Mutating a minibinder against an Arthrobacter Panacea domain-containing protein

The target, a Panacea domain-containing protein from an unclassified Arthrobacter, or possibly one domain of it: MANVHDVAAYIISRSGNMSTMKLQKLCYYSQGWHLAWEGKPLFGADIEAWRLGPVVRSLYSHHRRRVSVDVWPQGDGSKLNPVERSVIDDVLLTYGGMSGLQLSELTHQERPWLKARGKARPSDSSSEVIPVSDIKEHFVEIAAQENGNDELLNWL

The starting minibinder, 79 residues long: SKEEKRLLVFLQITVYIYKLFGKNLTEEEIKEIKKHAKKVLEVLEKNKDKSEIYKKLIEKLKEKLKELEKKEAEFKAKR

Computed backbone of the complex, before any changes:
Amino acid sequence: MANVHDVAAYIISRSGNMSTMKLQKLCYYSQGWHLAWEGKPLFGADIEAWRLGPVVRSLYSHHRRRVSVDVWPQGDGSKLNPVERSVIDDVLLTYGGMSGLQLSELTHQERPWLKARGKARPSDSSSEVIPVSDIKEHFVEIAAQENGNDELLNWL
Amino acid sequence: SKEEKRLLVFLQITVYIYKLFGKNLTEEEIKEIKKHAKKVLEVLEKNKDKSEIYKKLIEKLKEKLKELEKKEAEFKAKR
Repeated sequence: MANVHDVAAYIISRSGNMSTMKLQKLCYYSQGWHLAWEGKPLFGADIEAWRLGPVVRSLYSHHRRRVSVDVWPQGDGSKLNPVERSVIDDVLLTYGGMSGLQLSELTHQERPWLKARGKARPSDSSSEVIPVSDIKEHFVEIAAQENGNDELLNWL
Repeated sequence: SKEEKRLLVFLQITVYIYKLFGKNLTEEEIKEIKKHAKKVLEVLEKNKDKSEIYKKLIEKLKEKLKELEKKEAEFKAKR
């Protein structure tokens, strides 16, 4: 299981400067897809359902006064194993073209964040932990969808 | 195979993202989407003989890339 600071360092090293919001969402999606493909968490740090989407609090405490980051001194991306890197690379390929705000909006439409928010309104402050089991369930369900080829052909 | 399924899942998500945010894309967003689409196309080309669906997807993705290149050129023409 990786250290979330090493995950953050790897993401920044591969993608360059990014908003702190984008970093947080890419870490969230990396956790979700690692759960779907490998059956276990990428990292052990909690993810909380904040107003603007999932947030890793332990990362937040190291960037809280910054809008963007270009390096993550608390972590070392070279400590990740090939499987962990492969999952993160696919996440970066898939989601990395979106802004932090677009990723935030995407997470607002997904069950793990919505369920952890419960009765909180979208504008309400909340820091409820998103259960790892809820994250896993969501991404496994997406991975199991069998009608995706039809949707691709229709779009294209 | 497991690798092919993972590829199709991520391509489906990429398509969903294009549909969700494809209207008002900035020039930078177009560049990033092109980069992603080219990587996906590269993988599909290596696997094209595995399914007729892959061949269809390759053709349509190439058409979409041409649309994106045209949009990118329109931004550069306005500078």

The site is largely helical. The binder's first helix lays V9, F10 and I13 across a patch formed by target W33, W37, T94, Y95 and A143, while binder R6 pairs with target D90. The second helix meets target L93, G97 and Q102, and the third lies against the target's C-terminal stretch, N149 to L156.

None of these binders has been made or assayed, so all structures and outcomes are predictions. Each variant mutates the template, meaning the best binder so far, and is ranked against it.

1. Q: How does F10→E + K19→L, both in the first helix, compare with the starting template? A: It ranks worse and is dropped. Binder F10 rests against target W33, W37, D90 and T94, and binder K19 against target W155. The variant has no reliable modelled position. A carboxylate probably suits the tryptophans and acidic D90 poorly, though the mutations cannot be judged separately.

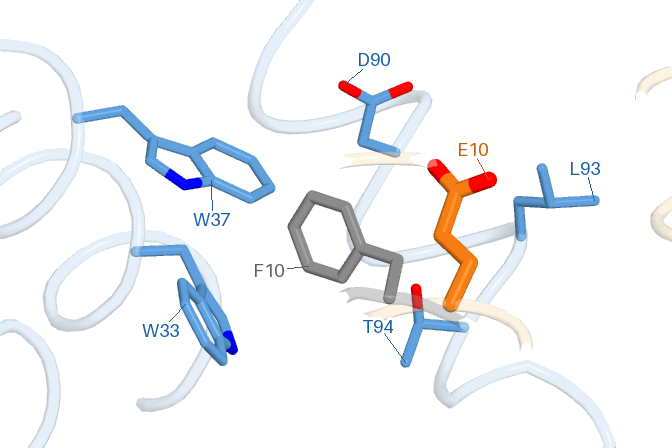
F10→E beside target W33, W37, D90, L93 and T94, with the old side chain gray, the new one orange and target residues blue. Throughout, dashed lines are the polar contacts of just the one model drawn; the text counts only contacts that most of the models share.

2. Q: What comes of R6→N + F21→Y, near opposite ends of the first helix? A: The pair ranks far worse, and its placement is uncertain. Binder R6 forms a salt bridge with target D90, hydrogen-bonds to S86 and lies against W37 and V87. Binder F21 meets target M98 and Q102. Short, neutral asparagine is unlikely to replace arginine here, but tyrosine's added hydroxyl may also cost something.

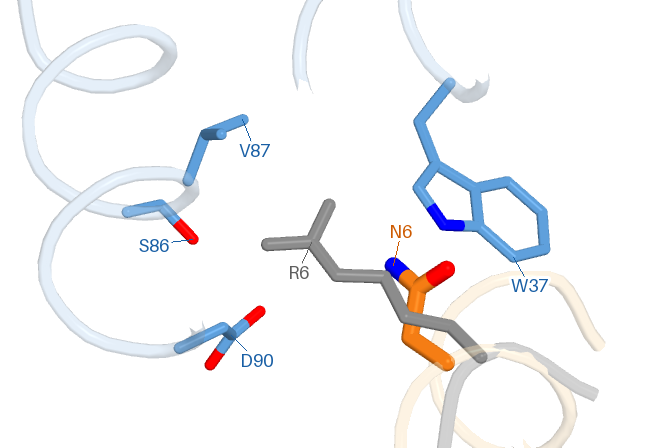
R6→N with target W37, S86, V87 and D90.

3. Q: Does K2→Q, at the start of the first helix, change the ranking? A: It ranks about the same, so the template stays. Neither side chain holds a lasting contact with the target, which probably explains why the charge is dispensable. Binder Q12 loses its contact with target G148 at no evident cost.

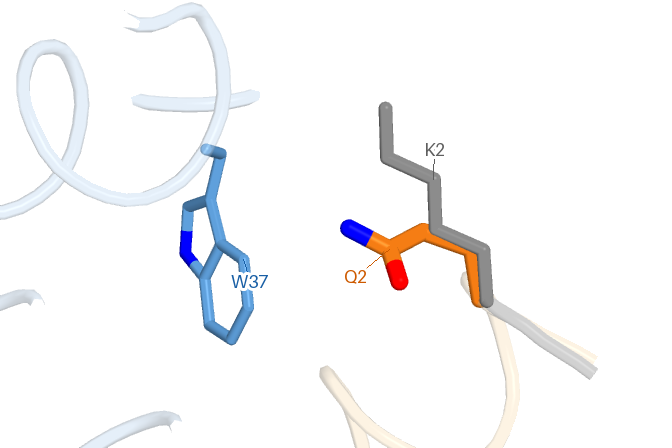
K2→Q with target W37.

4. Q: Where does R6→M + L61→P, in the first and third helices, land? A: Far worse than the template, with no dependable model of the complex. Methionine is long like binder R6 but cannot form its salt bridge with target D90. Binder L61 only grazes target L156, yet proline could break the third helix. Either mutation might account for the fall.

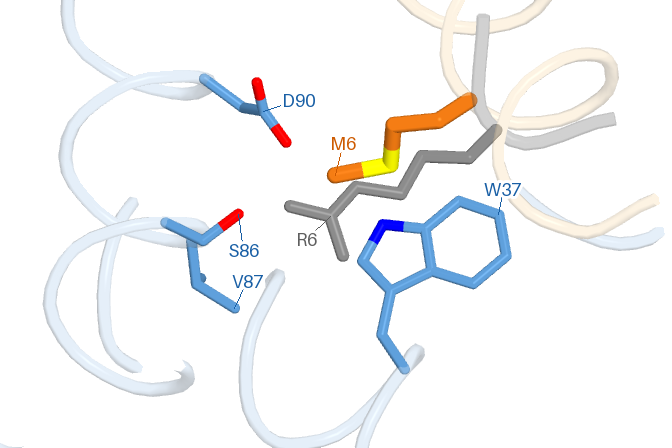
R6→M among target W37, S86, V87 and D90.

5. Q: How does the first helix take I13→P + Y18→M? A: The variant ranks far worse and cannot be placed with confidence. Binder I13 nestles against target W33, T94 and Y95, and binder Y18 against target W155. Proline lacks the backbone NH that a helix uses and plausibly distorts the middle of the interface, although losing the tyrosine ring may contribute.

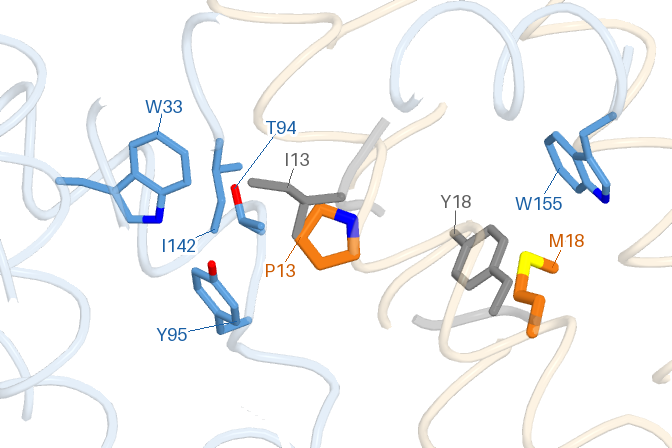
I13→P + Y18→M with target W33, T94, Y95, I142 and W155.

6. Q: What happens when L8→V + E32→D shortens side chains in the first and second helices? A: The ranking is essentially level, and neither mutation is kept. Binder position 8 still brushes target N149 and L152, and position 32 still meets target G97. Binder Q12 gains a hydrogen bond to target N149 without evident benefit. Preserving chemistry and contacts seems to preserve rank here.

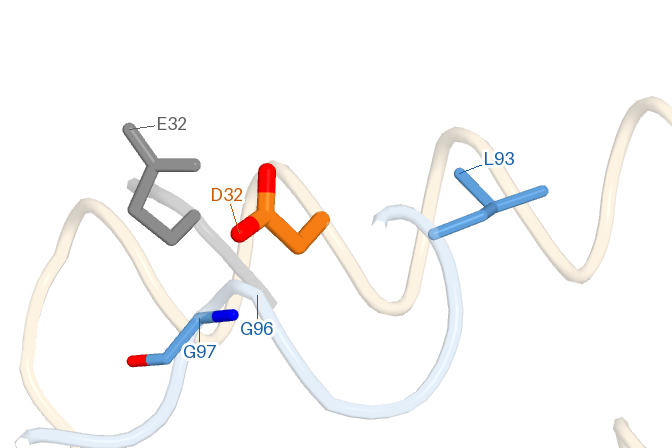
E32→D near target L93, G96 and G97.

7. Q: And E29→D, in the second helix? A: This ranks about even with the template, which keeps E29. Both acids hydrogen-bond to target Q102, so the shorter one apparently reaches far enough while adding nothing.

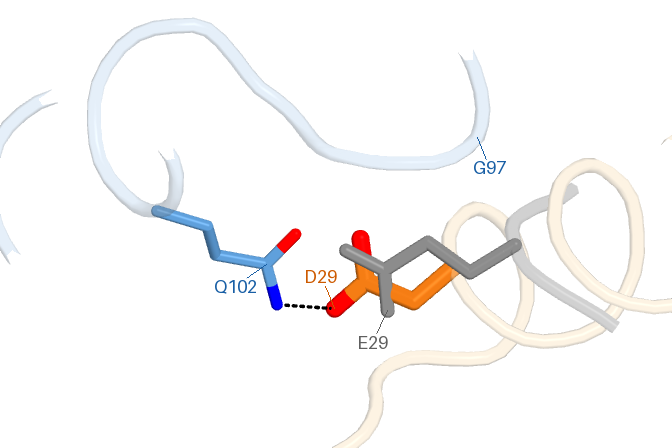
E29→D with target G97 and Q102.

8. Q: How does R6→S + L20→F, both in the first helix, fare? A: It ranks worse, and how it sits on the target is unclear. Serine offers neither arginine's charge for target D90 nor its length for target W37 and V87, a likely cost. Binder L20 only skims target L106 and Q109, and the effect of a ring there is not isolated.

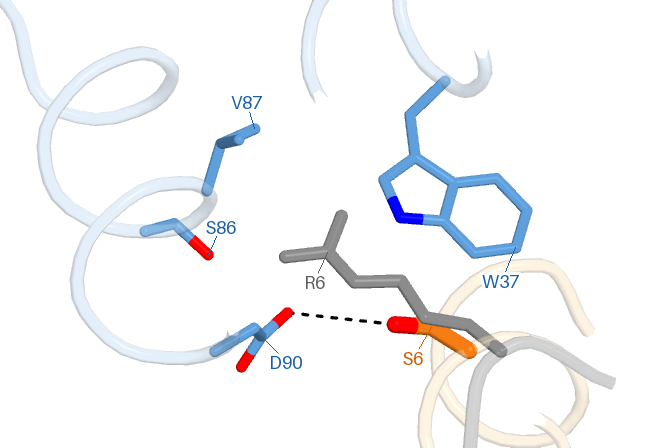
R6→S alongside target W37, S86, V87 and D90.

9. Q: What does V9→F, in the first helix, do? A: It ranks far better and becomes the template. Phenylalanine keeps valine's contacts with target W33, W37 and A143 and also reaches I142 and L152, suggesting that it fills a hydrophobic hollow too large for valine. The binder shifts, bringing its L11, T14 and Y18 against target L93, T94 and M98, respectively. Hydrogen bonds from binder K5 and R6 to the target backbone go, as does binder Q12's contact with target G148, but the added packing appears to outweigh them.

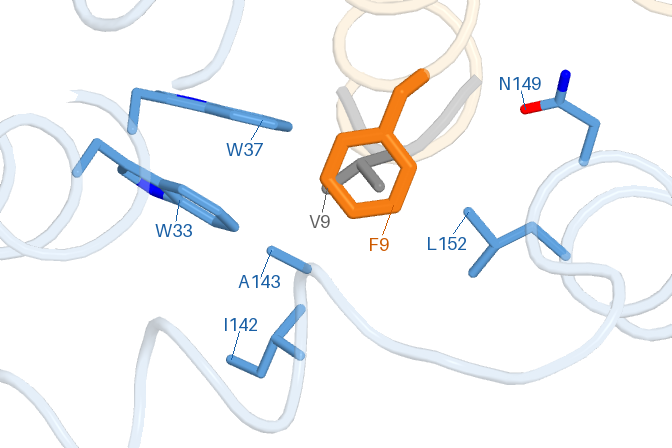
V9→F among target W33, W37, I142, A143, N149 and L152.

10. Q: What follows from L20→F + L25→F, in the first helix and the loop after it? A: A far worse ranking, with no trustworthy placement. Binder L20 and L25 make only glancing contact with target L106 and Q102, respectively, which does little to explain the drop. The rings may crowd the interface edge or the binder's own turn.

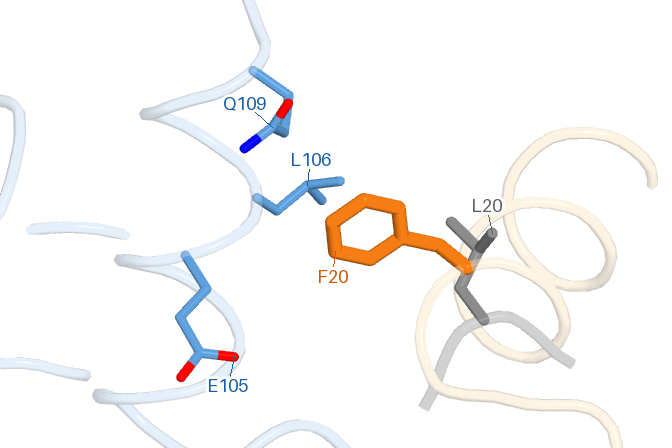
L20→F near target E105, L106 and Q109.

11. Q: How does the loop mutation L25→A do alone? A: It ranks far worse and is set aside. The faint contact with target Q102 disappears. Farther away, binder I53 leaves target L153, and binder K60 loses its hydrogen bond to the backbone of target L156. In this template, the leucine may help hold the binder's helices in position.

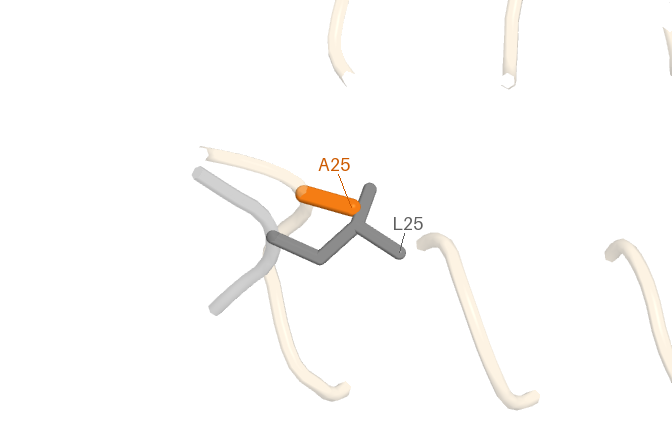
L25→A, with the old binder laid onto the new pose and no target residue near enough to draw.

12. Q: Does L8→I, an exchange of isomers in the first helix, matter? A: Yes, it ranks far worse, and L8 stays. Leucine brushes target N149, and isoleucine brushes L152 as well, but the binder moves. Its L11 trades target L93 for L152, its V15 trades target L156 for W155, and its T14 leaves target T94. A new salt bridge from binder K2 to target E38 evidently does not compensate. Valine, also branched at the beta carbon, is tolerated in variant 6, so the cost may be specific to isoleucine or to the F9 template.

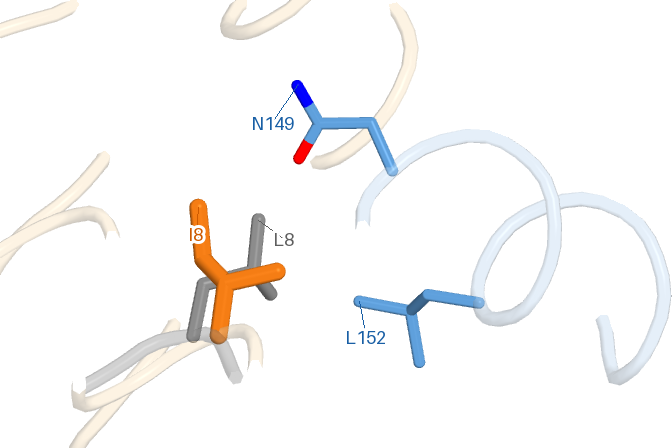
L8→I with target N149 and L152.

13. Q: Where does Y16→I + H36→N, in the first and second helices, rank? A: Far worse, and the complex is too uncertain to show new contacts. Binder Y16 leans on target W155. Binder H36 hydrogen-bonds to the backbone of target L92 and L93 and lies against L93, G96 and G97. Asparagine may lack the reach and flat surface for that role, but this pair does not isolate it.

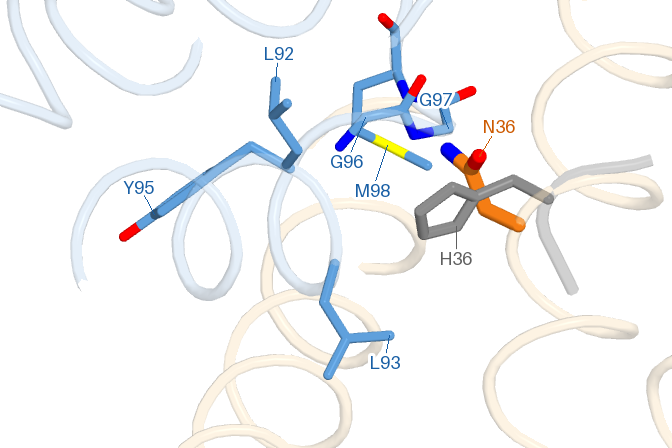
H36→N, with the variant laid onto the earlier design's pose, beside target L92, L93, Y95, G96, G97 and M98.

14. Q: What is the effect of F10→L + Q12→S, midway along the first helix? A: The variant ranks far worse and finds no convincing position. Leucine remains hydrophobic but gives up the ring that faces target W33 and W37. Serine is probably too short to copy binder Q12, which hydrogen-bonds to target N149 and touches L152. Either loss could be responsible.

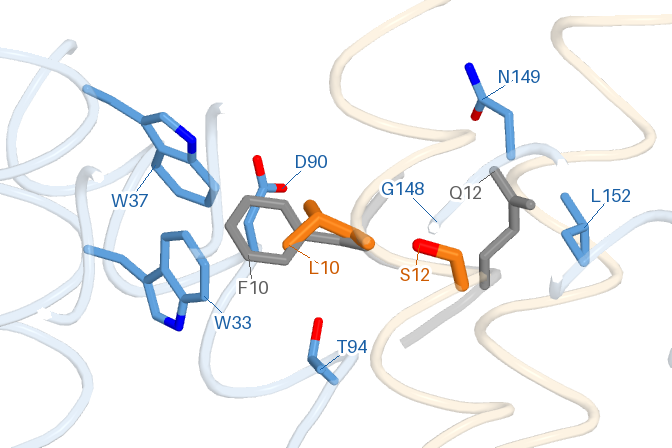
F10→L + Q12→S with target W33, W37, D90, T94, G148, N149 and L152.

15. Q: How does L25→A + I33→L, in the loop and second helix, compare? A: It ranks better, and both mutations join F9 in the template. Binder position 25 still grazes target Q102. Binder I33 presses on target M98, whereas L33 only brushes target G97, M98 and Q102, and binder Y18 also leaves M98. These contacts do not explain the gain. Since L25→A alone ranks far worse on the same template, I33→L reverses its effect, perhaps by repacking the binder around the loop. How I33→L would do alone is unknown.

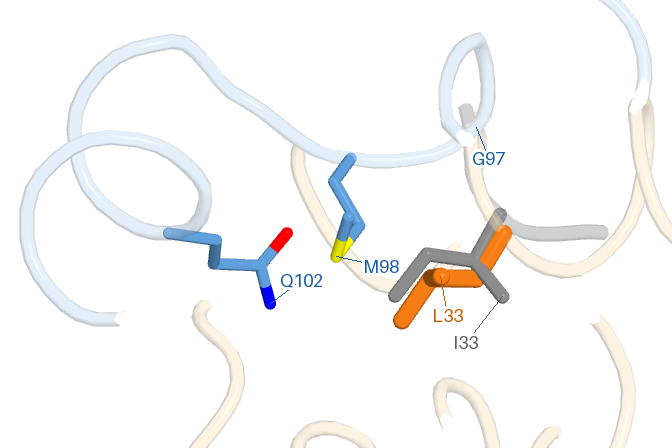
I33→L beside target G97, M98 and Q102.

16. Q: What results from Y16→I + K19→E, both in the first helix? A: A better ranking, so both are carried forward. Binder position 16 moves from target W155 to L152 and L156, while position 19 lets go of L156. Binder R6, I17 and L33 gain contacts with target V87, T94 and G97, respectively. Isoleucine plausibly fits well against the target's leucines, though credit belongs to the pair. Y16→I is evidently tolerable here, which casts suspicion on H36→N in variant 13.

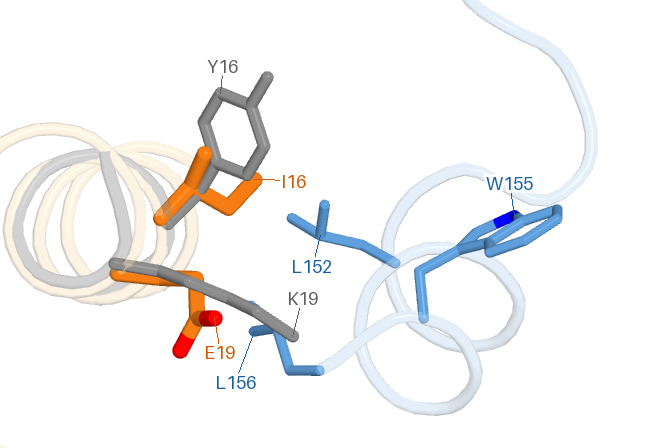
Y16→I + K19→E with target L152, W155 and L156.

17. Q: How does T14→S + K60→I, in the first and third helices, turn out? A: It ranks worse and is not kept. Binder T14 lightly touches target L93 and T94, while serine hydrogen-bonds to the L93 backbone and sits against T94. Binder position 60 meets target L156 either way. However, binder R6 loses target V87 and binder V43 loses target L93, which may outweigh the new bond.

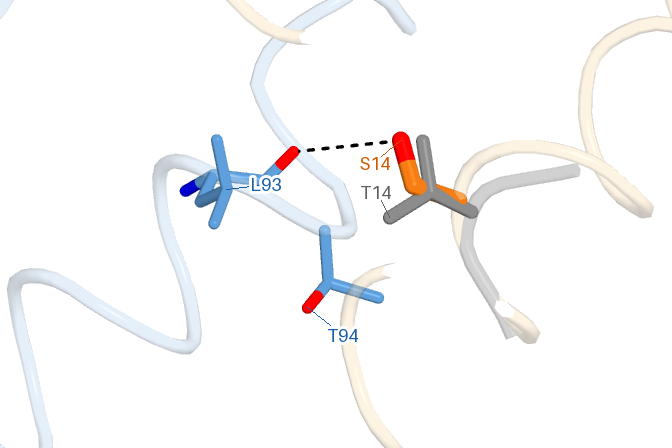
T14→S with target L93 and T94.

18. Q: What does T14→S do by itself? A: It also ranks worse, so T14 remains. Both side chains just skim target L93 and T94, without the hydrogen bond of variant 17, and binder L33 loses target G97. K60→I is therefore not needed for a decline. Threonine's methyl group may steady the packing nearby, although the contacts offer little direct evidence.

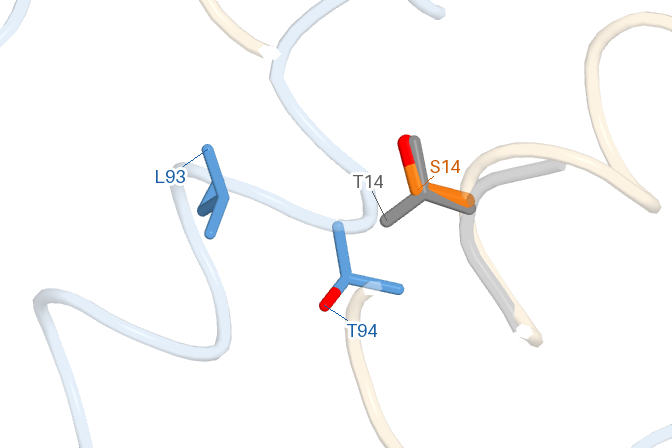
T14→S beside target L93 and T94.

The best design carries V9→F + Y16→I + K19→E + L25→A + I33→L. It ranks far better than the start, and its interface is predicted with confidence.

Its sequence: SKEEKRLLFFLQITVIIYELFGKNATEEEIKELKKHAKKVLEVLEKNKDKSEIYKKLIEKLKEKLKELEKKEAEFKAKR

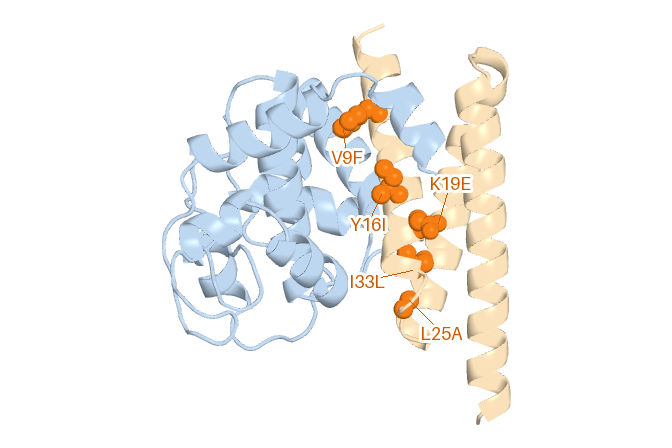
The whole final complex, with the target pale blue, the binder pale orange and side chains that differ from the start as orange spheres.

The predictions favor a first helix that presents aromatic rings at positions 9 and 10 to target W33 and W37, with F9 the only gain traced to a lone mutation. Beside them they favor R6, long and positive, for target S86 and D90. Every variant replacing binder R6 or F10 ranks worse or far worse, though each carries another mutation.

Hydrophobic side chains carry most of the remaining modelled interface. Binder I13, I17 and F21 cover the target from T94 to L106, binder L11 and V43 meet target L93, and binder V15, I16, I53 and L57 gather around target L152, L153 and L156. On the second helix, the favored design keeps H36 bonded to the backbone of target L93 and an acid at position 29 near target Q102.

The predictions disfavor the variants with helical prolines or phenylalanine at binder position 20, as well as serine at 14 and isoleucine at 8 beside F9. They favor alanine at 25 only together with leucine at 33. Even residues with little target contact can change predicted binding greatly, so each mutation is best judged in the sequence that will carry it.